Student: The target is the bacterial protein MlpB: MTKDGLPKELVCMVNNMYMGKKQFPVEFADKMYYGCCEMCVKTIKNESQVREALDPVTGKKVDKSSAFIALKKGSTNGDVEYFESEQNYKKYLAQTL

The starting minibinder is: RRIFFRVDGRELVLDLSEPMPSLEDYERFAEFFSEAGLSKKETMKFWARVVTYADDDEGLRKTKRIIRKRLRRLGRRFDMYVEDN

Co-folded model of the target and the binder:
């Protein structure tokens, strides 16, 4: 279920990039988010829109702390997408482009 | 570790030896690259790479190539290097 899923602690959730190295943890409302610096820590704590994303398959909001995270198709710089479920990710993979 | 950035004769030096990169250093980085013509979104992504890979020579080399390619398209000369001494 998590083979293609990226560990959230290696993702900068402000830039929405998979960094491949541990990011700084940010606890908010008993949920864990991650960012690369002090600015990211402050932004995550203060801005609810940074803690949420839209699932590209369903268009529904997903909390980044509990999302299935995977690389965006075609990205060369580590951009990620956030999915409500691995099933939505698999549907995303089946889409052309 | 200290990292030097040069764009067309302007220089920025960041000391990224602290455990968490500061907001002040981000703001200095952002101002420096905004004057070079980079968007805020691009600058934030470059910042994330620099601070994440500050002690990773291969990661910094890749980051340098990415920034140089972008700045070349804007007509800017770019250099980045690490100096411990």
């Amino acid at each position: 279920m998590t083979k293609d899923g990226l560990p959230k602690e290696l993702v900068c959730m402000v830039n929405n990039m998979y960094m491949g190295k541990k990011q700084f943890p940010v606890e908010f409302a008993d949920k864990m988010y991650y960012g690369c610096c002090e600015m990211c820590v402050k932004t995550i704590k203060n801005e609810s829109q940074v803690r949420e994303a839209l699932d590209p398959v369903t268009g529904k909001k997903v909390d980044k702390s509990s999302a299935f995270i995977a690389l965006k198709k075609g990205s060369t710089n580590g951009d990620v997408e956030y999915f409500e479920s691995e099933q939505n990710y698999k549907k995303y993979l089946a889409q052309t482009l | 570790r200290r990292i030097f950035f040069r764009v067309d004769g302007r220089e920025l030096v960041l000391d990224l030896s602290e455990p968490m990169p500061s907001l002040e250093d981000y703001e200095r980085f952002a101002e420096f690259f905004s004057e070079a013509g980079l968007s805020k979104k691009e600058t934030m992504k470059f910042w994330a790479r620099v601070v994440t890979y500050a002690d990773d020579d291969e990661g910094l080399r890749k980051t340098k190539r990415i920034i140089r390619k972008r700045l070349r398209r804007l007509g800017r000369r770019f250099d980045m290097y690490v100096e411990d001494n």

Tutor: All structures and binding outcomes here are computed predictions, not measurements.

Student: Should I prioritize W47→M when choosing binders to make?

Tutor: No, predicted binding falls. The binder's W47, in helix 2, rests against the target's C37, while methionine finds no stable contact. A broad ring probably covers that cysteine better than a flexible chain.

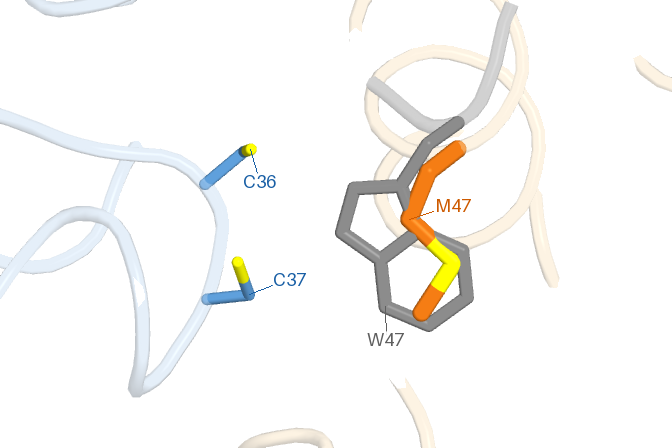
W47→M near the target's C36 and C37, with the old side chain gray, the new one orange and target residues blue. These views use one predicted model apiece and draw its polar contacts as dashes; a bond that most other predictions lack is treated as absent in the text.

Student: Verdict on D55→W?

Tutor: Neutral in the prediction. Neither side chain at this loop position holds steadily to the target, so the added bulk gains no partner.

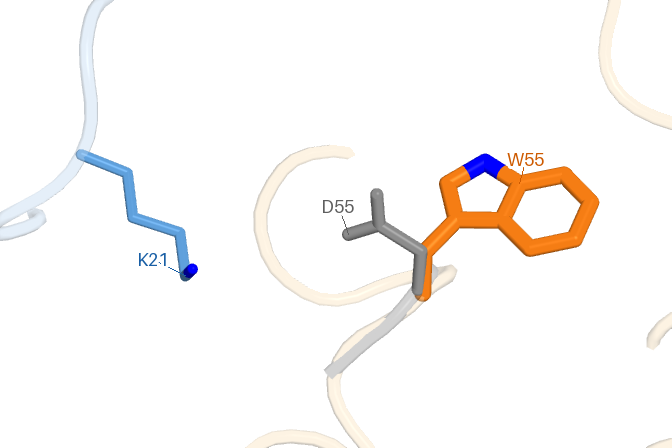
D55→W near the target's K21.

Student: Does M20→Y raise, lower or preserve binding?

Tutor: It is predicted to lower it. Both loop residues touch the target's F24, C37, E38 and V41, and the binder's K45 even gains the target's N15. The contacts don't explain the loss, though flexible methionine may fit better.

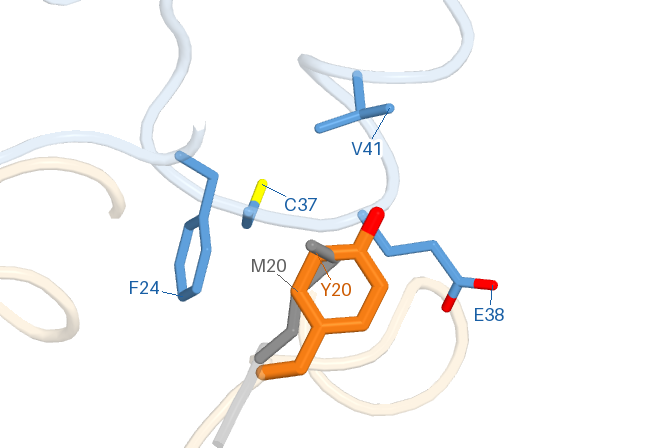
M20→Y with the target's F24, C37, E38 and V41.

Student: What is the net effect of Y26→I?

Tutor: A predicted loss. In helix 1, isoleucine keeps tyrosine's contact with the target's M39 and adds C37, while the binder's R49 gains a hydrogen bond to the target's N77. But the binder's P21 loses the target's F24 and its backbone bond to E38, and W47 leaves the target's C37. The branched side chain may unsettle its neighbors.

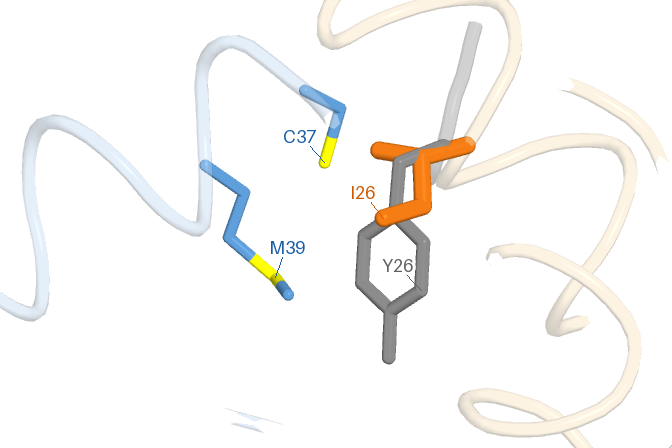
Y26→I with the target's C37 and M39.

Student: What does K45→R do to affinity?

Tutor: It raises predicted affinity, and this mutant becomes the baseline. On helix 2, arginine keeps lysine's packing against the target's M17 and salt bridge to D79. It also lies against N15 and hydrogen-bonds to its backbone, probably because its broad charged tip can serve several partners.

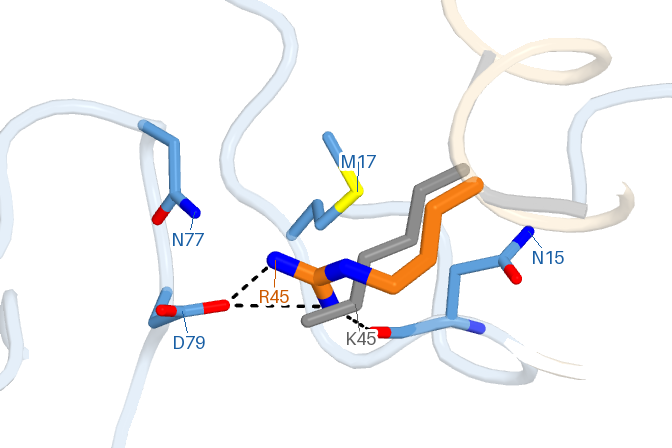
K45→R with the target's N15, M17, N77 and D79.

Student: Does M44→Q + R49→K disrupt association?

Tutor: No, modelled association is about the same, so the baseline stays. In helix 2, M44 lies against the target's M39, while R49 touches M17 and bonds to the backbone of N77. Their replacements only graze the target, suggesting those contacts are dispensable.

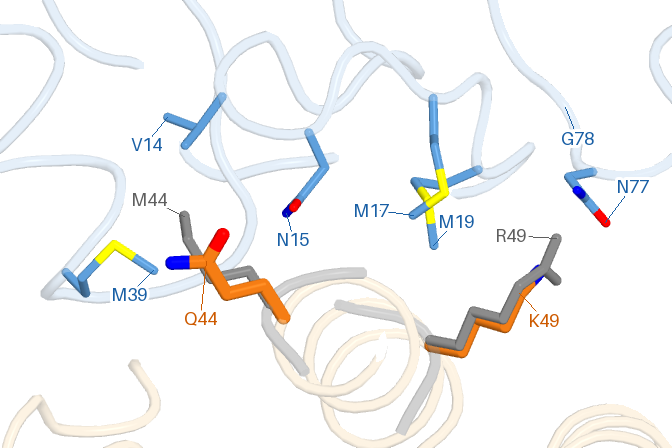
M44→Q + R49→K with target residues including M17, M39 and N77.

Student: Should I prioritize M44→F?

Tutor: No particular reason to, as predicted binding hardly moves. Phenylalanine extends from the target's M39 to V14, N15, C36 and C40, and the binder's A48 gains the target's M19. However, the binder's R45 loses its bond to N15, and R49 and Y53 lose packing on the target's M17 and M19, respectively. Gains and losses may cancel.

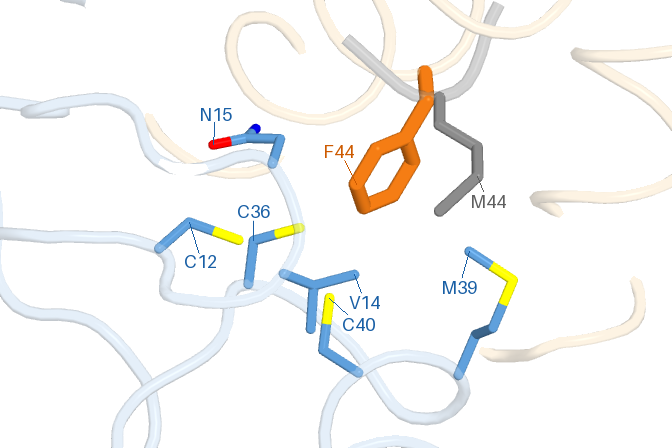
M44→F with the target's C12, V14, N15, C36, M39 and C40.

Student: Verdict on K62→R?

Tutor: Computed to be neutral. Neither residue at this helix 3 position engages the target steadily. The binder's W47 loses contact with the target's C37, without evident cost here.

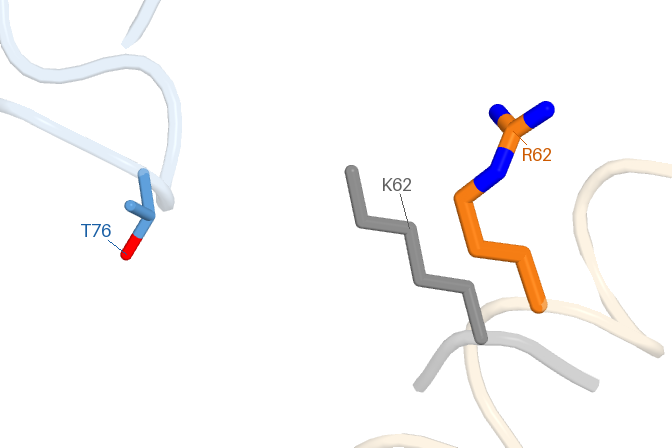
K62→R near the target's T76.

Student: Does R45→L + D55→N raise, lower or preserve binding?

Tutor: It lowers predicted binding. Leucine still touches the target's N15 and M17 but cannot make the hydrogen bond or the D79 salt bridge. N55 gives up a faint contact with the target's K21. The binder's R49 also loses M17 and N77, and T52 its bond to the target's Q23. I suspect the missing arginine, though the mutations aren't separated.

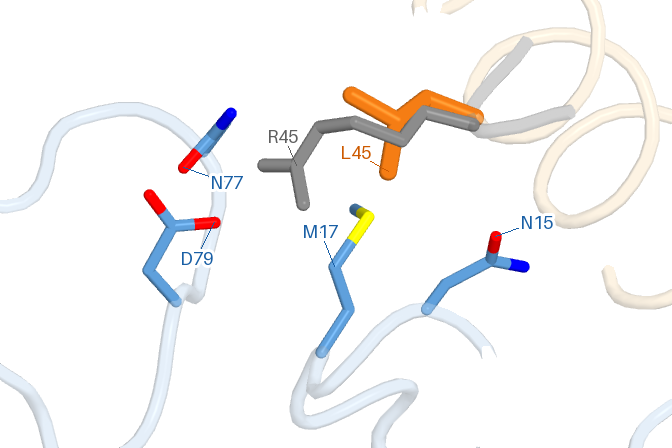
R45→L with the target's N15, M17, N77 and D79.

Student: What is the net effect of L23→F?

Tutor: A net loss in modelled binding. Both residues, in helix 1, touch the target's M39 and hydrogen-bond to E38 through their backbone. The contacts leave the drop unexplained; the ring may be an awkward fit.

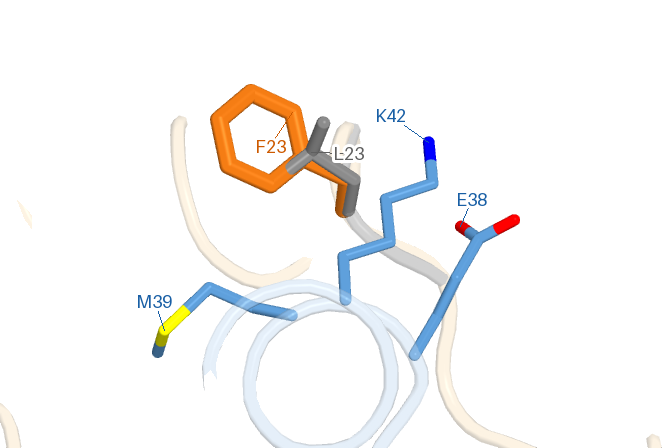
L23→F with the target's E38, M39 and K42.

Student: What does D56→E do to affinity?

Tutor: It leaves predicted affinity about the same. The longer loop residue stops packing against the target's K21 but keeps the salt bridge. That lysine also gains a salt bridge from the binder's D55 and a backbone hydrogen bond from T52. Either acid seems adequate.

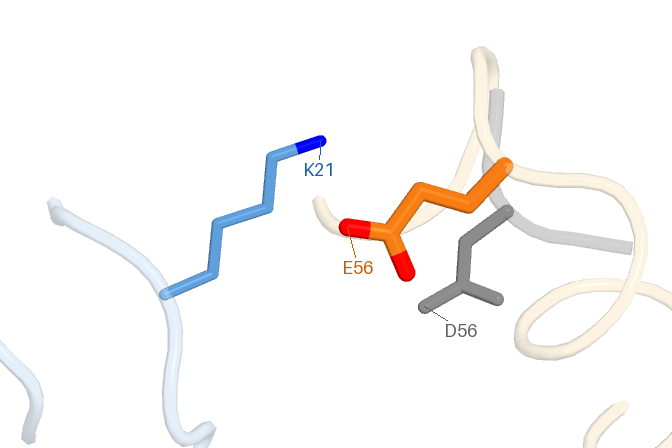
D56→E with the target's K21.

Student: Does P21→R disrupt association?

Tutor: Yes, it is predicted to weaken. Arginine keeps the backbone bond to the target's E38 but loses proline's packing against F24 and C37. Proline's compact ring probably fits that nonpolar patch while stiffening the binder's loop.

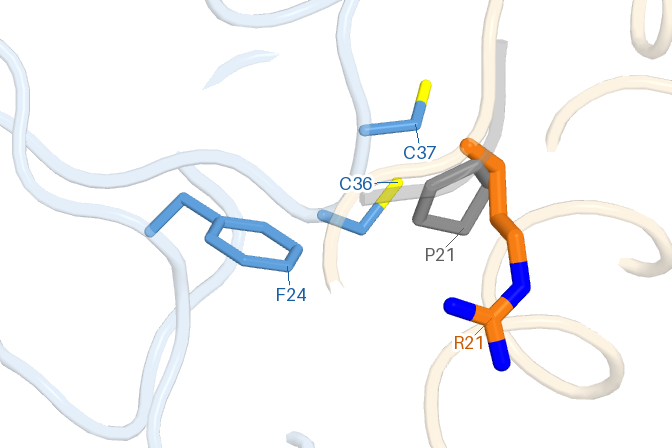
P21→R with the target's F24, C36 and C37.

Student: Should I prioritize R49→W?

Tutor: Yes, predicted binding rises, making this the new baseline. Tryptophan gives up the bond to the target's N77 but covers both M17 and M19, and the binder's A48 also reaches M19. Methionines pack well against aromatic rings, which plausibly outweighs R45 losing its bond to the target's N15 and Y53 its packing on M19.

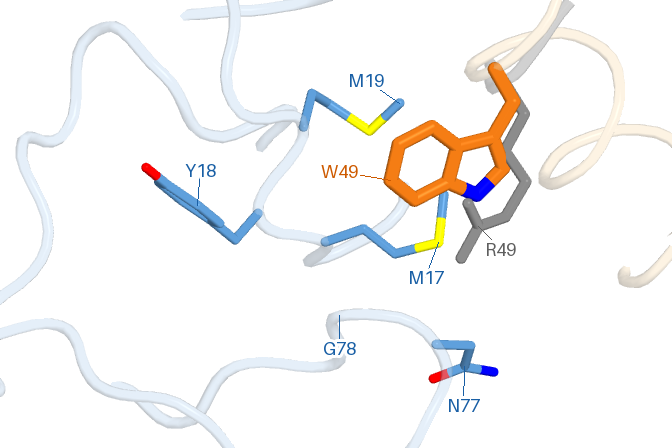
R49→W with the target's M17, Y18, M19, N77 and G78.

Student: Verdict on W47→F + Y81→R?

Tutor: Beneficial in the prediction, and both mutations join the baseline. Phenylalanine keeps a ring against the target's C37, and the binder's R45 regains its bond to the target's N15. Position 81, in strand 3, has no stable target contact before or after. Neither mutation can be credited alone.

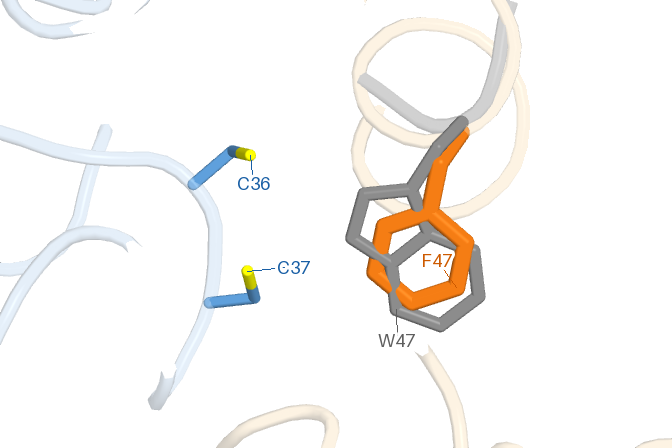
W47→F with the target's C36 and C37.

Student: Does P21→W + F47→L raise, lower or preserve binding?

Tutor: It lowers predicted binding sharply. W21 keeps the backbone bond to the target's E38 but loses F24 and C37, and L47 only brushes C37. The binder's R45 also loses its bond to N15, while W49 and D56 stop packing on the target's M17 and K21, respectively. Loosening two grips on C37 together may explain the size of the fall.

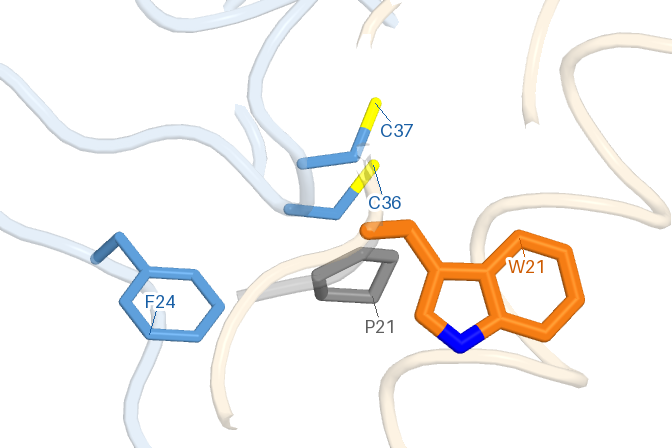
P21→W with the target's F24, C36 and C37.

Student: What is the net effect of F47→V + A48→I?

Tutor: A large predicted loss. In the baseline, F47 meets the target's C37, and A48 sits against M19 and C36. The mutant has no reliable modelled placement, so its contacts are unknown. Losing the ring, crowding alanine's space, or both could be responsible.

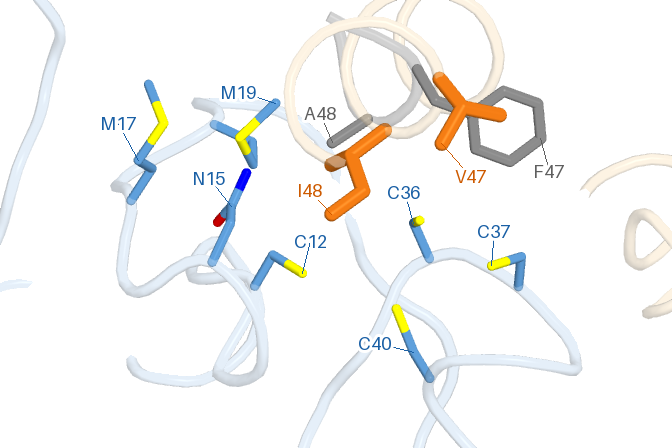
F47→V + A48→I with target residues including M19, C36 and C37.

Student: What does L23→K + Y26→H do to affinity?

Tutor: Predicted affinity is about level, so the baseline stays. Both new residues still touch the target's M39, and K23 keeps the backbone bond to E38, though not leucine's packing there. The binder's E24 comes near the like-charged E38, and M44 and V51 lose the target's M39 and C36, respectively. The pair seems tolerated despite these changes.

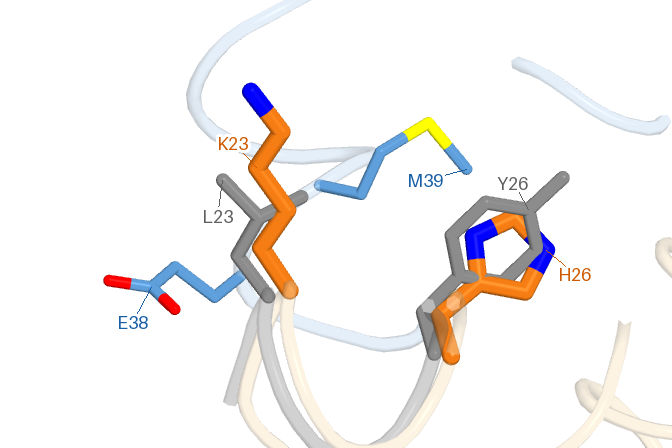
L23→K + Y26→H with the target's E38 and M39.

Student: Does V51→T disrupt association?

Tutor: Yes, modelled association weakens. Valine, in helix 2, presses against the target's C36, whereas threonine scarcely reaches it. They are similar in size, so swapping a methyl for a hydroxyl probably suits this nonpolar spot poorly.

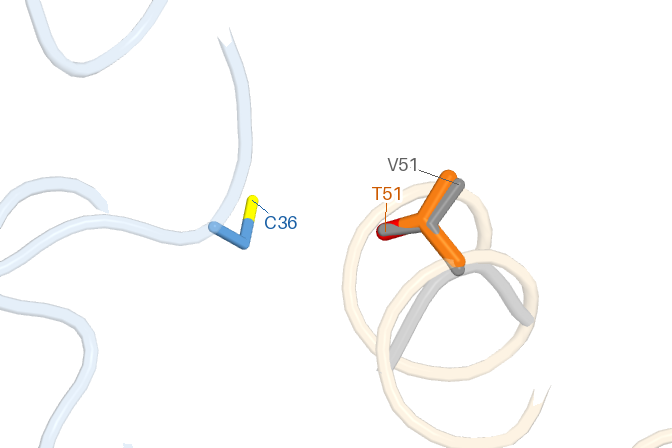
V51→T with the target's C36.

Student: Which design is best overall?

Tutor: The one carrying K45→R + W47→F + R49→W + Y81→R. It is predicted to bind far better than the start, with a confidently modelled interface.

Its sequence is: RRIFFRVDGRELVLDLSEPMPSLEDYERFAEFFSEAGLSKKETMRFFAWVVTYADDDEGLRKTKRIIRKRLRRLGRRFDMRVEDN

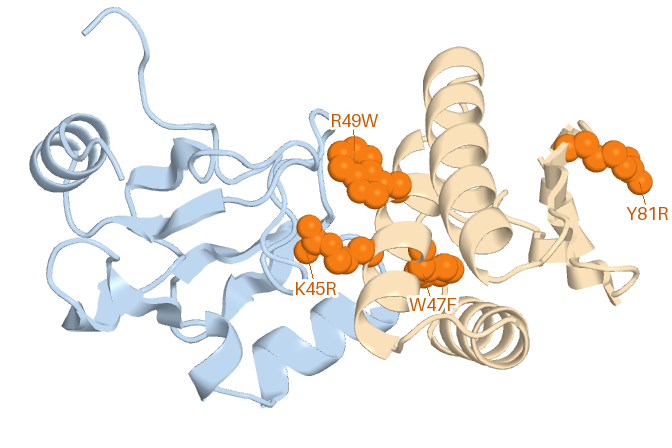
The final complex, with the target pale blue, the binder pale orange and side chains that differ from the start as orange spheres.

Student: What does this target want from a binder?

Tutor: The predictions favor close nonpolar packing around the target's C36, C37 and nearby methionines. On the binder, that means flexible M20 and compact P21 against the target's F24 and C37, an aromatic ring at 47 on C37, nonpolar V51 on C36, and W49 across M17 and M19. Small A48 is probably worth keeping, though it is only changed in a pair. The binder's L23 and Y26 cover the target's M39, with lysine and histidine tolerated together.

Among polar contacts, they favor the binder's R45 reaching the target's N15, N77 and D79, and accept either acid at 56 beside the target's K21. The best design also has backbone bonds from positions 21 and 23 to the target's E38, and hydrogen bonds from T52 to the target's Q23 and from Y53 to the backbone of its M19.

The predictions argue against tyrosine at binder position 20, phenylalanine at 23, isoleucine at 26 and threonine at 51, and against losing the proline at 21, the ring at 47 or the charge at 45. The substitutions tried at 44, 55 and 62 offer no computed gain.